Scientist: The target is a LysR family transcriptional regulator from Pseudomonadota, possibly just one domain of it. Its sequence is: MLDLRRLRYFVALADELHFGRAAQRLHVAQPPLTRQIGLLEAELEFPLFQRTSRTVQLTTAGRRFLPFARAIVDDCVRAEDYARKLARGTAGS

The binder is a nanobody, numbered sequentially along its chain, and it starts as: QVQLVESGGGLVQVGGSLRLSCVVSGSVRKLAILGWYRQAPGKRREMVADIFLFGDTEYAGSVKGRFTISRDNAKKTSYLQMNNVKPEDTGVYYCRLDTKGEYWGQGTQVTVSS

The predicted pose of the binder on its target:
Amino acid sequence: MLDLRRLRYFVALADELHFGRAAQRLHVAQPPLTRQIGLLEAELEFPLFQRTSRTVQLTTAGRRFLPFARAIVDDCVRAEDYARKLARGTAGS
Amino acid sequence: QVQLVESGGGLVQVGGSLRLSCVVSGSVRKLAILGWYRQAPGKRREMVADIFLFGDTEYAGSVKGRFTISRDNAKKTSYLQMNNVKPEDTGVYYCRLDTKGEYWGQGTQVTVSS
């Protein structure tokens, strides 16, 4: 089953196309980010990014997978927001 | 049930070359990240190199340009080619597999002599 943390890291890196900026946005160090992307690619059995010494780009498969990853992450955020509303609603707000 | 076996360690002169091998055996579906780490006496184990399933590599700054990691997925093997070795490269070299868990070999000694 896909790991939500790895999907969040994938989406952040896809938005930034830069490991340092994505790591900063996620509030993590760069080595954990790189590791989680590598583990996700191994699980999916295709690369999501291609890199040179200075550039990061999505692969074709990465571009095609991104909408699914983004939808899952967005749905999780919406579910969490709704759950907080339910908890506050029952507390008498 | 997952075993990592290093070979190729030994004595090498300063400026020389050595090639380490690590064979992965047992029930493992994906060799996601293969790596080499090293530990000198009294020091922490440090990363030397990692190679990802699709070929991306990362190196410690102290070995970049001198060491090359590679992998042969058909043989479930990683290699560390050590060139232009220095006294500070002396230590026990451990193979690492990072996948659904973390697995380590027992290590192979590399000693760089003058």
């Amino acid at each position: 089953m896909l790991d939500l943390r790895r999907l969040r890291y994938f989406v952040a890196l896809a938005d930034e196309l830069h490991f340092g900026r994505a790591a900063q946005r996620l509030h993590v160090a760069q080595p954990p980010l790189t590791r989680q992307i590598g583990l996700l690619e191994a699980e999916l059995e295709f690369p999501l990014f291609q890199r040179t010494s200075r550039t990061v780009q999505l692969t074709t498969a990465g571009r095609r997978f991104l909408p699914f990853a983004r939808a899952i992450v967005d749905d999780c955020v919406r579910a969490e927001d709704y759950a907080r509303k339910l908890a506050r609603g029952t507390a008498g707000s | 049930q997952v075993q990592l076996v290093e070979s190729g360690g030994g004595l090498v002169q300063v400026g020389g070359s050595l090639r380490l091998s690590c064979v992965v055996s047992g029930s493992v579906r994906k060799l996601a990240i293969l790596g080499w780490y090293r530990q000198a006496p009294g020091k922490r184990r440090e990363m030397v190199a990692d190679i990802f399933l699709f070929g991306d590599t990362e190196y410690a700054g102290s070995v970049k340009g001198r060491f090359t990691i590679s992998r042969d997925n058909a043989k479930k093997t990683s290699y560390l080619q050590m060139n232009n070795v220095k006294p500070e490269d002396t230590g026990v070299y451990y193979c690492r597999l990072d996948t659904k868990g973390e697995y380590w070999g027992q290590g192979t000694q590399v000693t760089v002599s003058s």

Where is the site?

Colleague: Mainly along a target helix bearing T34, R35, G38, L39, E41, A42 and E43, then the loop with E45, F46 and P47, and R51 on a strand. The structures are predicted and every outcome is inferred from them, with nothing measured.

Scientist: What does the first round, K30N/D56N in the binder, do?

Colleague: The prediction stays about level, so neither mutation is kept. In CDR1, K30 has a salt bridge to the target's E45, whereas N30 hydrogen-bonds to the backbone of A42. In CDR2, D56 only grazes the target's R51, and N56 rests against it. Gains and losses may offset each other.

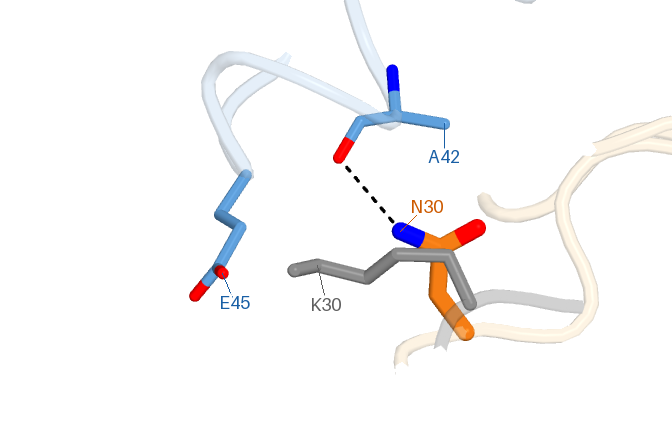
K30N beside the target's A42 and E45, with the old side chain gray, the new one orange and target residues blue. These views use one predicted model apiece and draw its polar contacts as dashes; the text goes by what most predictions agree on, which may be fewer bonds.

Scientist: And F54L/D98P?

Colleague: That comes out far behind, with no reliable placement on the target. The binder's F54 lies against the target's E41, E45, F46 and P47, while D98 in CDR3 forms a salt bridge with R35. Leucine gives up the broad ring, and proline removes the charge and constrains the backbone. Either could be responsible.

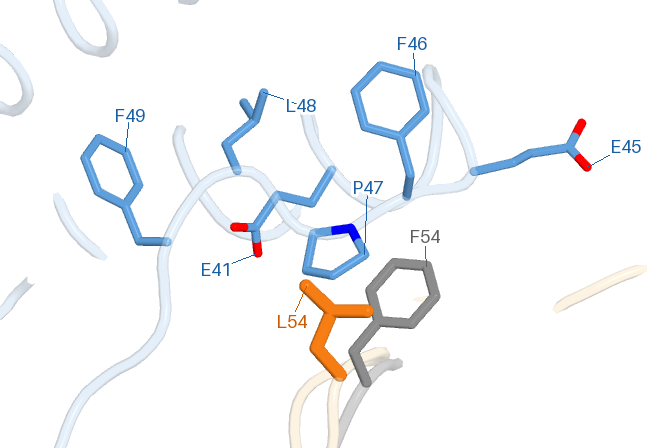
F54L laid onto the parent's pose, near the target's E41, E45, F46 and P47.

Scientist: How does F52I/D56G fare?

Colleague: The modelled interface deteriorates sharply, and the binder's position becomes uncertain. Its F52 covers the target's T34 and G38. Glycine has no side chain, leaving helix surface that a flat ring may cover better than branched isoleucine. D56G also removes a light touch on R51, so the blame can't be assigned.

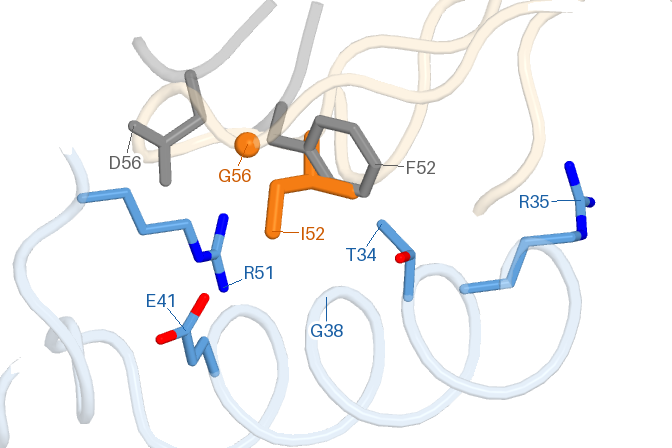
F52I and D56G with the target's T34, G38 and R51.

Scientist: What about F52T alone?

Colleague: It falls far behind in the prediction, with no dependable pose. This time the loss belongs to position 52. Threonine is small and polar, and presumably cannot replace the ring's cover over the target's T34 and G38.

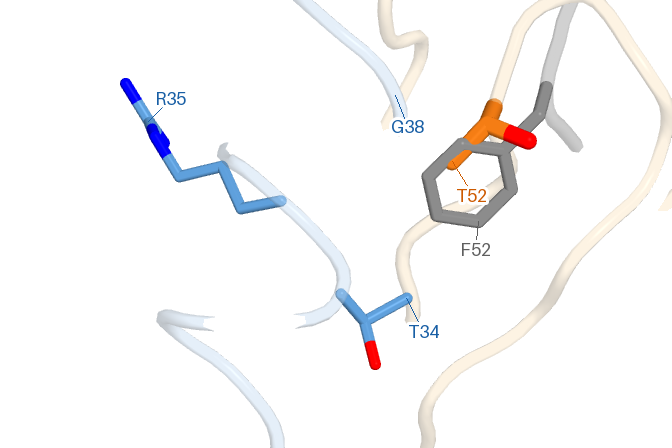
F52T beside the target's T34, R35 and G38.

Scientist: Next door, what happens with L53I?

Colleague: The modelled interface deteriorates. Both leucine and isoleucine sit against the target's A42, so the contacts don't explain it. Branching closer to the backbone may fit this spot less comfortably.

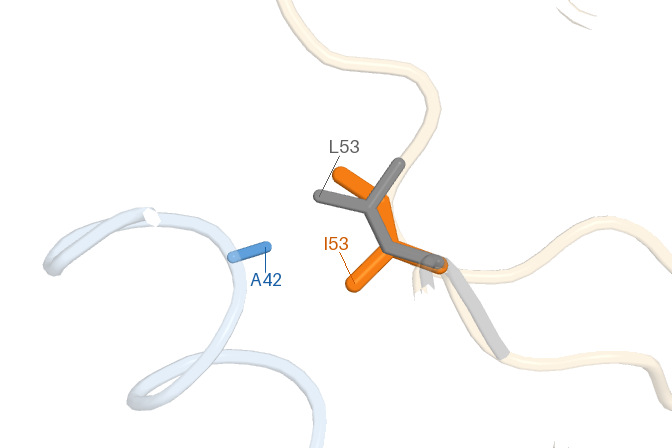
L53I next to the target's A42.

Scientist: And F54Y/T57L?

Colleague: It comes out far behind, and no convincing complex is predicted. Tyrosine keeps the ring but adds a hydroxyl, which may be hard to accommodate by the target's E41 and the E45 to P47 loop. The binder's T57 only brushes R51, but a bulkier leucine there could also contribute.

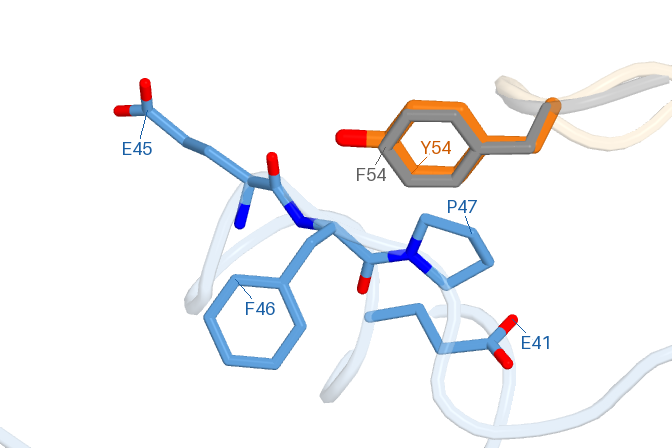
F54Y among the target's E41, E45, F46 and P47.

Scientist: What comes of L53M/K100D?

Colleague: The pair comes out ahead and becomes the parent sequence. M53 touches the target's A42 just as leucine does, and position 100 in CDR3 has no steady contact before or after. Flexible methionine might settle better, or aspartate might suit the nearby target arginines better than lysine, but the contacts don't decide it.

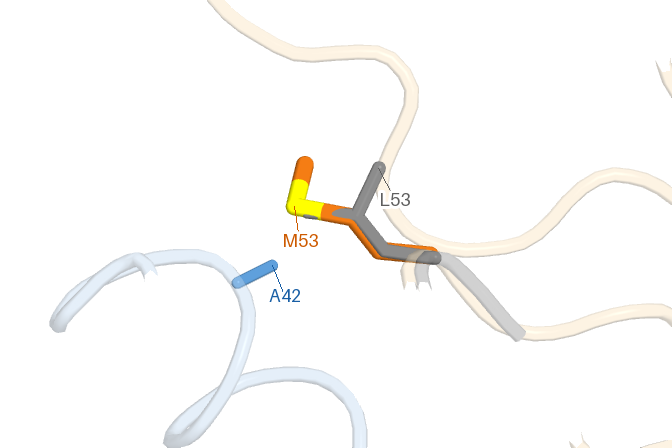
L53M against the target's A42.

Scientist: From that parent, how does M53L/F54I do?

Colleague: The modelled interface deteriorates badly, leaving no trustworthy pose. Leucine at 53 already sits on the target's A42 in the starting design, so F54I is the likelier cause. Isoleucine is hydrophobic, but probably lacks the reach to span E41 and the adjoining loop.

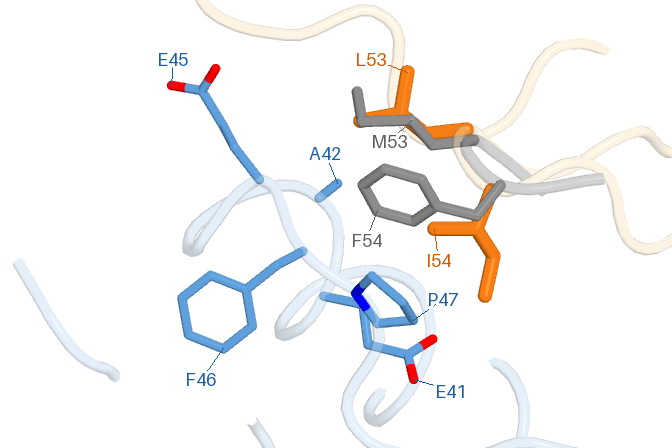
F54I and M53L with the target's E41, A42, E45, F46 and P47.

Scientist: And K30N/F54G?

Colleague: Far behind the parent, with the placement unresolved. In this parent, the binder's K30 reaches both the target's E45 and the backbone of A42. Asparagine there is compatible with a pose in the first round, so suspicion falls on glycine, which removes the entire side chain at 54.

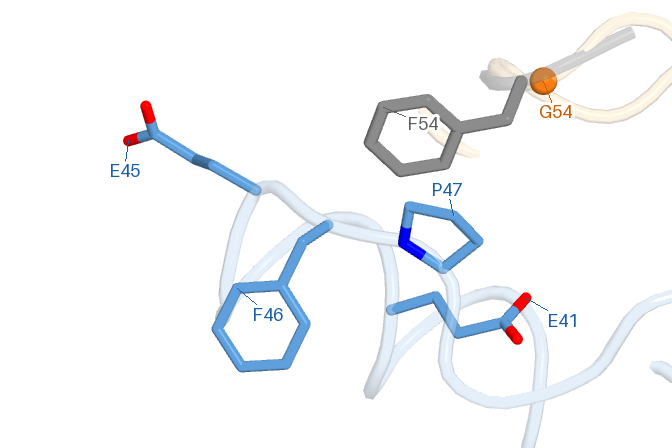
F54G by the target's E41, E45, F46 and P47.

Scientist: What does F54Y/E58L give?

Colleague: A large deterioration in the modelled interface, again without a settled pose. Besides adding the hydroxyl at 54, it replaces the binder's E58, here against the target's T34, with a side chain that cannot pair with nearby R51. Both tyrosine variants carry a second mutation, so tyrosine's own effect remains uncertain.

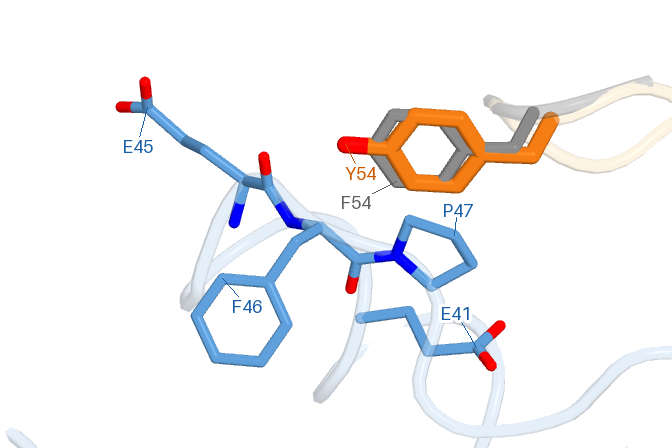
F54Y near the target's E41, E45, F46 and P47.

Scientist: How about R29I/T99V?

Colleague: That lands far behind in the prediction, and the binder has no clear placement. R29 in CDR1 forms a salt bridge with the target's E43, which isoleucine cannot do. T99 in CDR3 just skims L39, and valine has a similar shape without the hydroxyl. The lost charge is a plausible cause, though it isn't isolated.

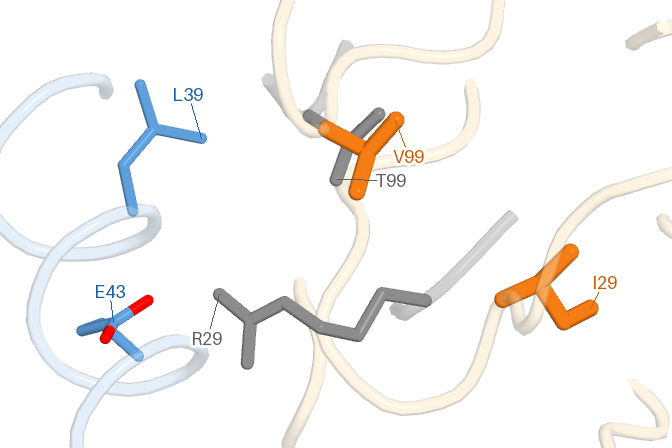
T99V and R29I laid onto the parent's pose, with the target's L39 and E43.

Scientist: What about K30N by itself?

Colleague: The modelled interface improves, and N30 joins the parent sequence. Locally that is surprising, since lysine's salt bridge to the target's E45 and hydrogen bond to A42 give way to faint contact with A42 and E43. Elsewhere, the binder's D100 gains a salt bridge to the target's R6, while D98 lies less closely against R35. The benefit may come from a small shift of the whole binder. The level result in the first round involves D56N and a different parent.

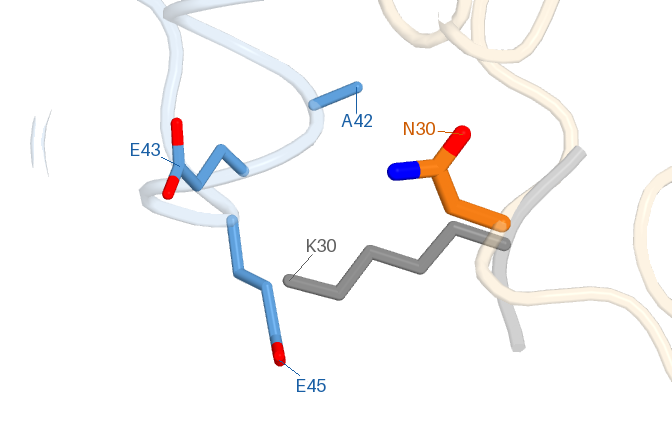
K30N with the target's A42, E43 and E45.

Scientist: Then E58Y/D100I?

Colleague: It comes out far behind. E58 lightly touches the target's T34 and R51, while Y58 leans on T34, and the binder's F52 gains contact with R35. But I100 loses the salt bridge to R6 and finds no steady partner. The added packing apparently doesn't make up for removing acids from an arginine-rich surface, though their shares can't be separated.

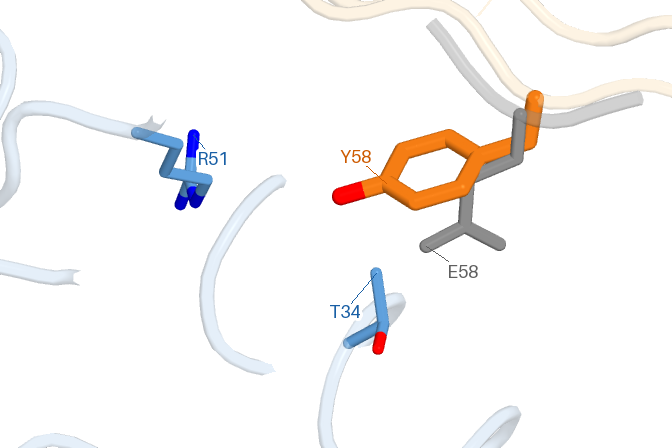
E58Y beside the target's T34 and R51.

Scientist: What is the result of A32P/G101P?

Colleague: It comes out ahead, and both prolines enter the parent sequence. In CDR1, A32 only grazes the target's G38, L39 and A42, whereas P32 nestles against L39 and A42. The binder's R29 gains a hydrogen bond to the E43 backbone and a salt bridge to E45, and N30 bonds to the A42 backbone. P101 loses glycine's faint contact with R35. Proline restricts the backbone, so either mutation might help by holding its loop in a suitable shape.

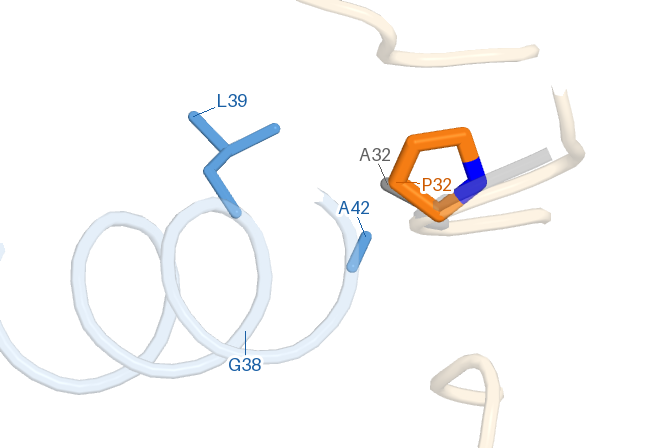
A32P with the target's G38, L39 and A42.

Scientist: And F52I/T99R?

Colleague: The modelled interface deteriorates steeply, with no credible pose. The ring over the target's T34 and G38 is gone again, and T99, at the edge of L39, becomes a long cation that the target's R35 might repel. The result agrees with the earlier losses at 52, but arginine may share the blame.

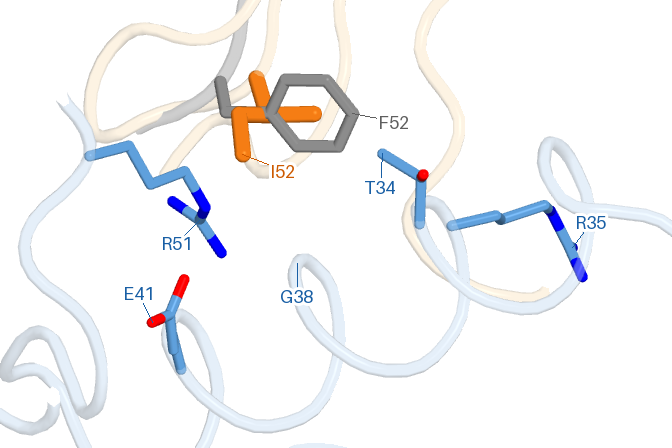
F52I near the target's T34, R35 and G38.

Scientist: How does M53Y/D98W turn out?

Colleague: Far behind in the prediction. Y53 still meets the target's A42, and W98 lies against R35, but without aspartate's salt bridge. The binder's D100 also loses its hold on R35 and L39. I33 gains contact with G38, and the binder's R96 is no longer close to the like-charged R35, yet neither rescues it. The lost charge pairs probably matter, though crowding at 53 is possible too.

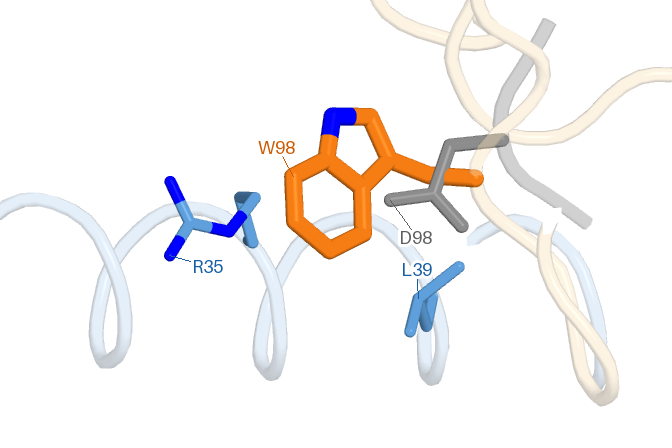
D98W beside the target's R35 and L39.

Scientist: What does F54H do on its own?

Colleague: The modelled interface deteriorates severely, and the pose becomes unreliable. Histidine is aromatic, but smaller and more polar than phenylalanine. That suggests the patch formed by the target's E41, E45, F46 and P47 needs a broad nonpolar face, and that having a ring isn't enough.

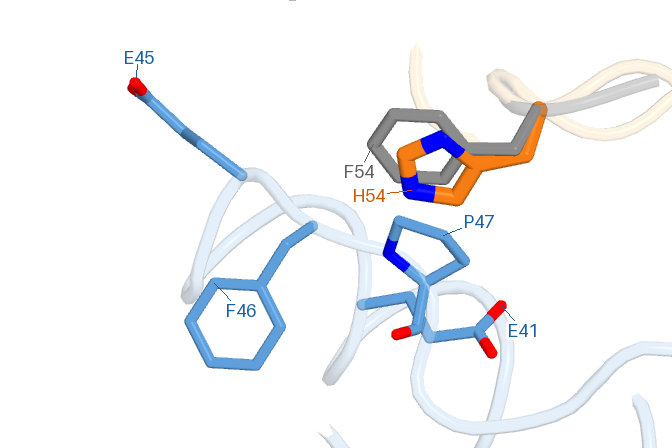
F54H laid onto the parent's pose, among the target's E41, E45, F46 and P47.

Scientist: And F54R/D98N?

Colleague: It comes out far behind, without a well-defined pose. Arginine could in principle pair with the target's E41 or E45, but it sacrifices the nonpolar ring. Asparagine keeps roughly the shape of D98 but loses the charge that pairs with R35. Either loss could account for it.

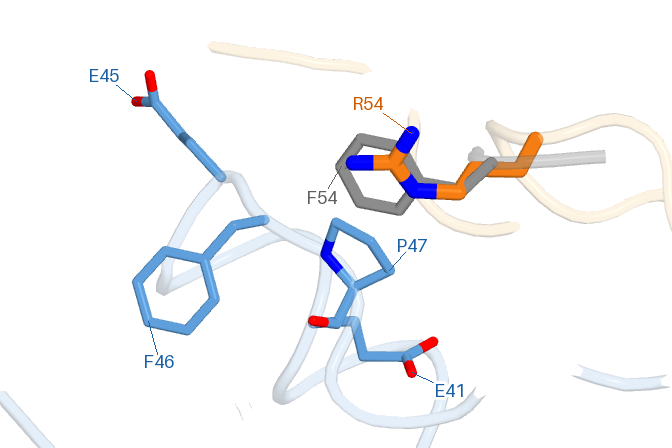
F54R with the target's E41, E45, F46 and P47.

Scientist: Which design is best overall?

Colleague: The one carrying K30N/A32P/L53M/K100D/G101P. It comes out far ahead of the start, with a confidently predicted interface. Its sequence is: QVQLVESGGGLVQVGGSLRLSCVVSGSVRNLPILGWYRQAPGKRREMVADIFMFGDTEYAGSVKGRFTISRDNAKKTSYLQMNNVKPEDTGVYYCRLDTDPEYWGQGTQVTVSS

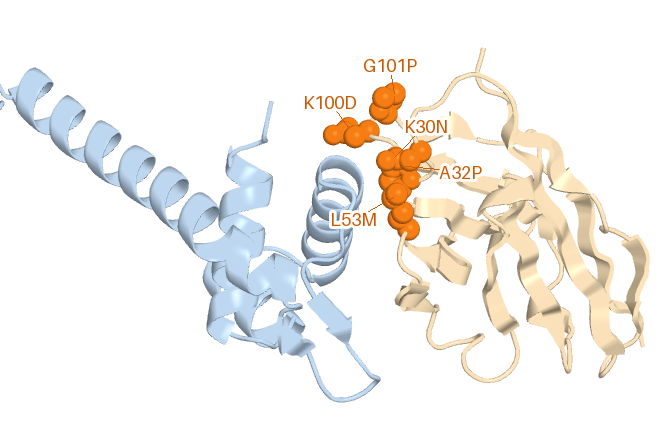
The final complex, with the target pale blue, the binder pale orange and side chains that differ from the start as orange spheres.

Scientist: So what does this target want from a binder?

Colleague: The predictions favor phenylalanine at binder position 52, over the target's T34 and G38, and at 54, against E41 and the E45 to P47 loop. Between them, M53 covers A42, while P32 and I33 add nonpolar packing around L39. In CDR1, R29 pairs with the target's E45 and bonds to the E43 backbone, and neutral N30 bonds to the A42 backbone.

They also favor acids facing the target's arginines: the binder's D56 and E58 at R51, D98 at R35, and D100 at both R6 and R35. That evidence is less direct, since those positions only change alongside others, as do the prolines.

They disfavor replacing either phenylalanine, most clearly with threonine at 52 or histidine at 54, and putting isoleucine at 53. Variants that trade R29 or the acids at 58, 98 and 100 for hydrophobic side chains also come out far behind, even where they add packing.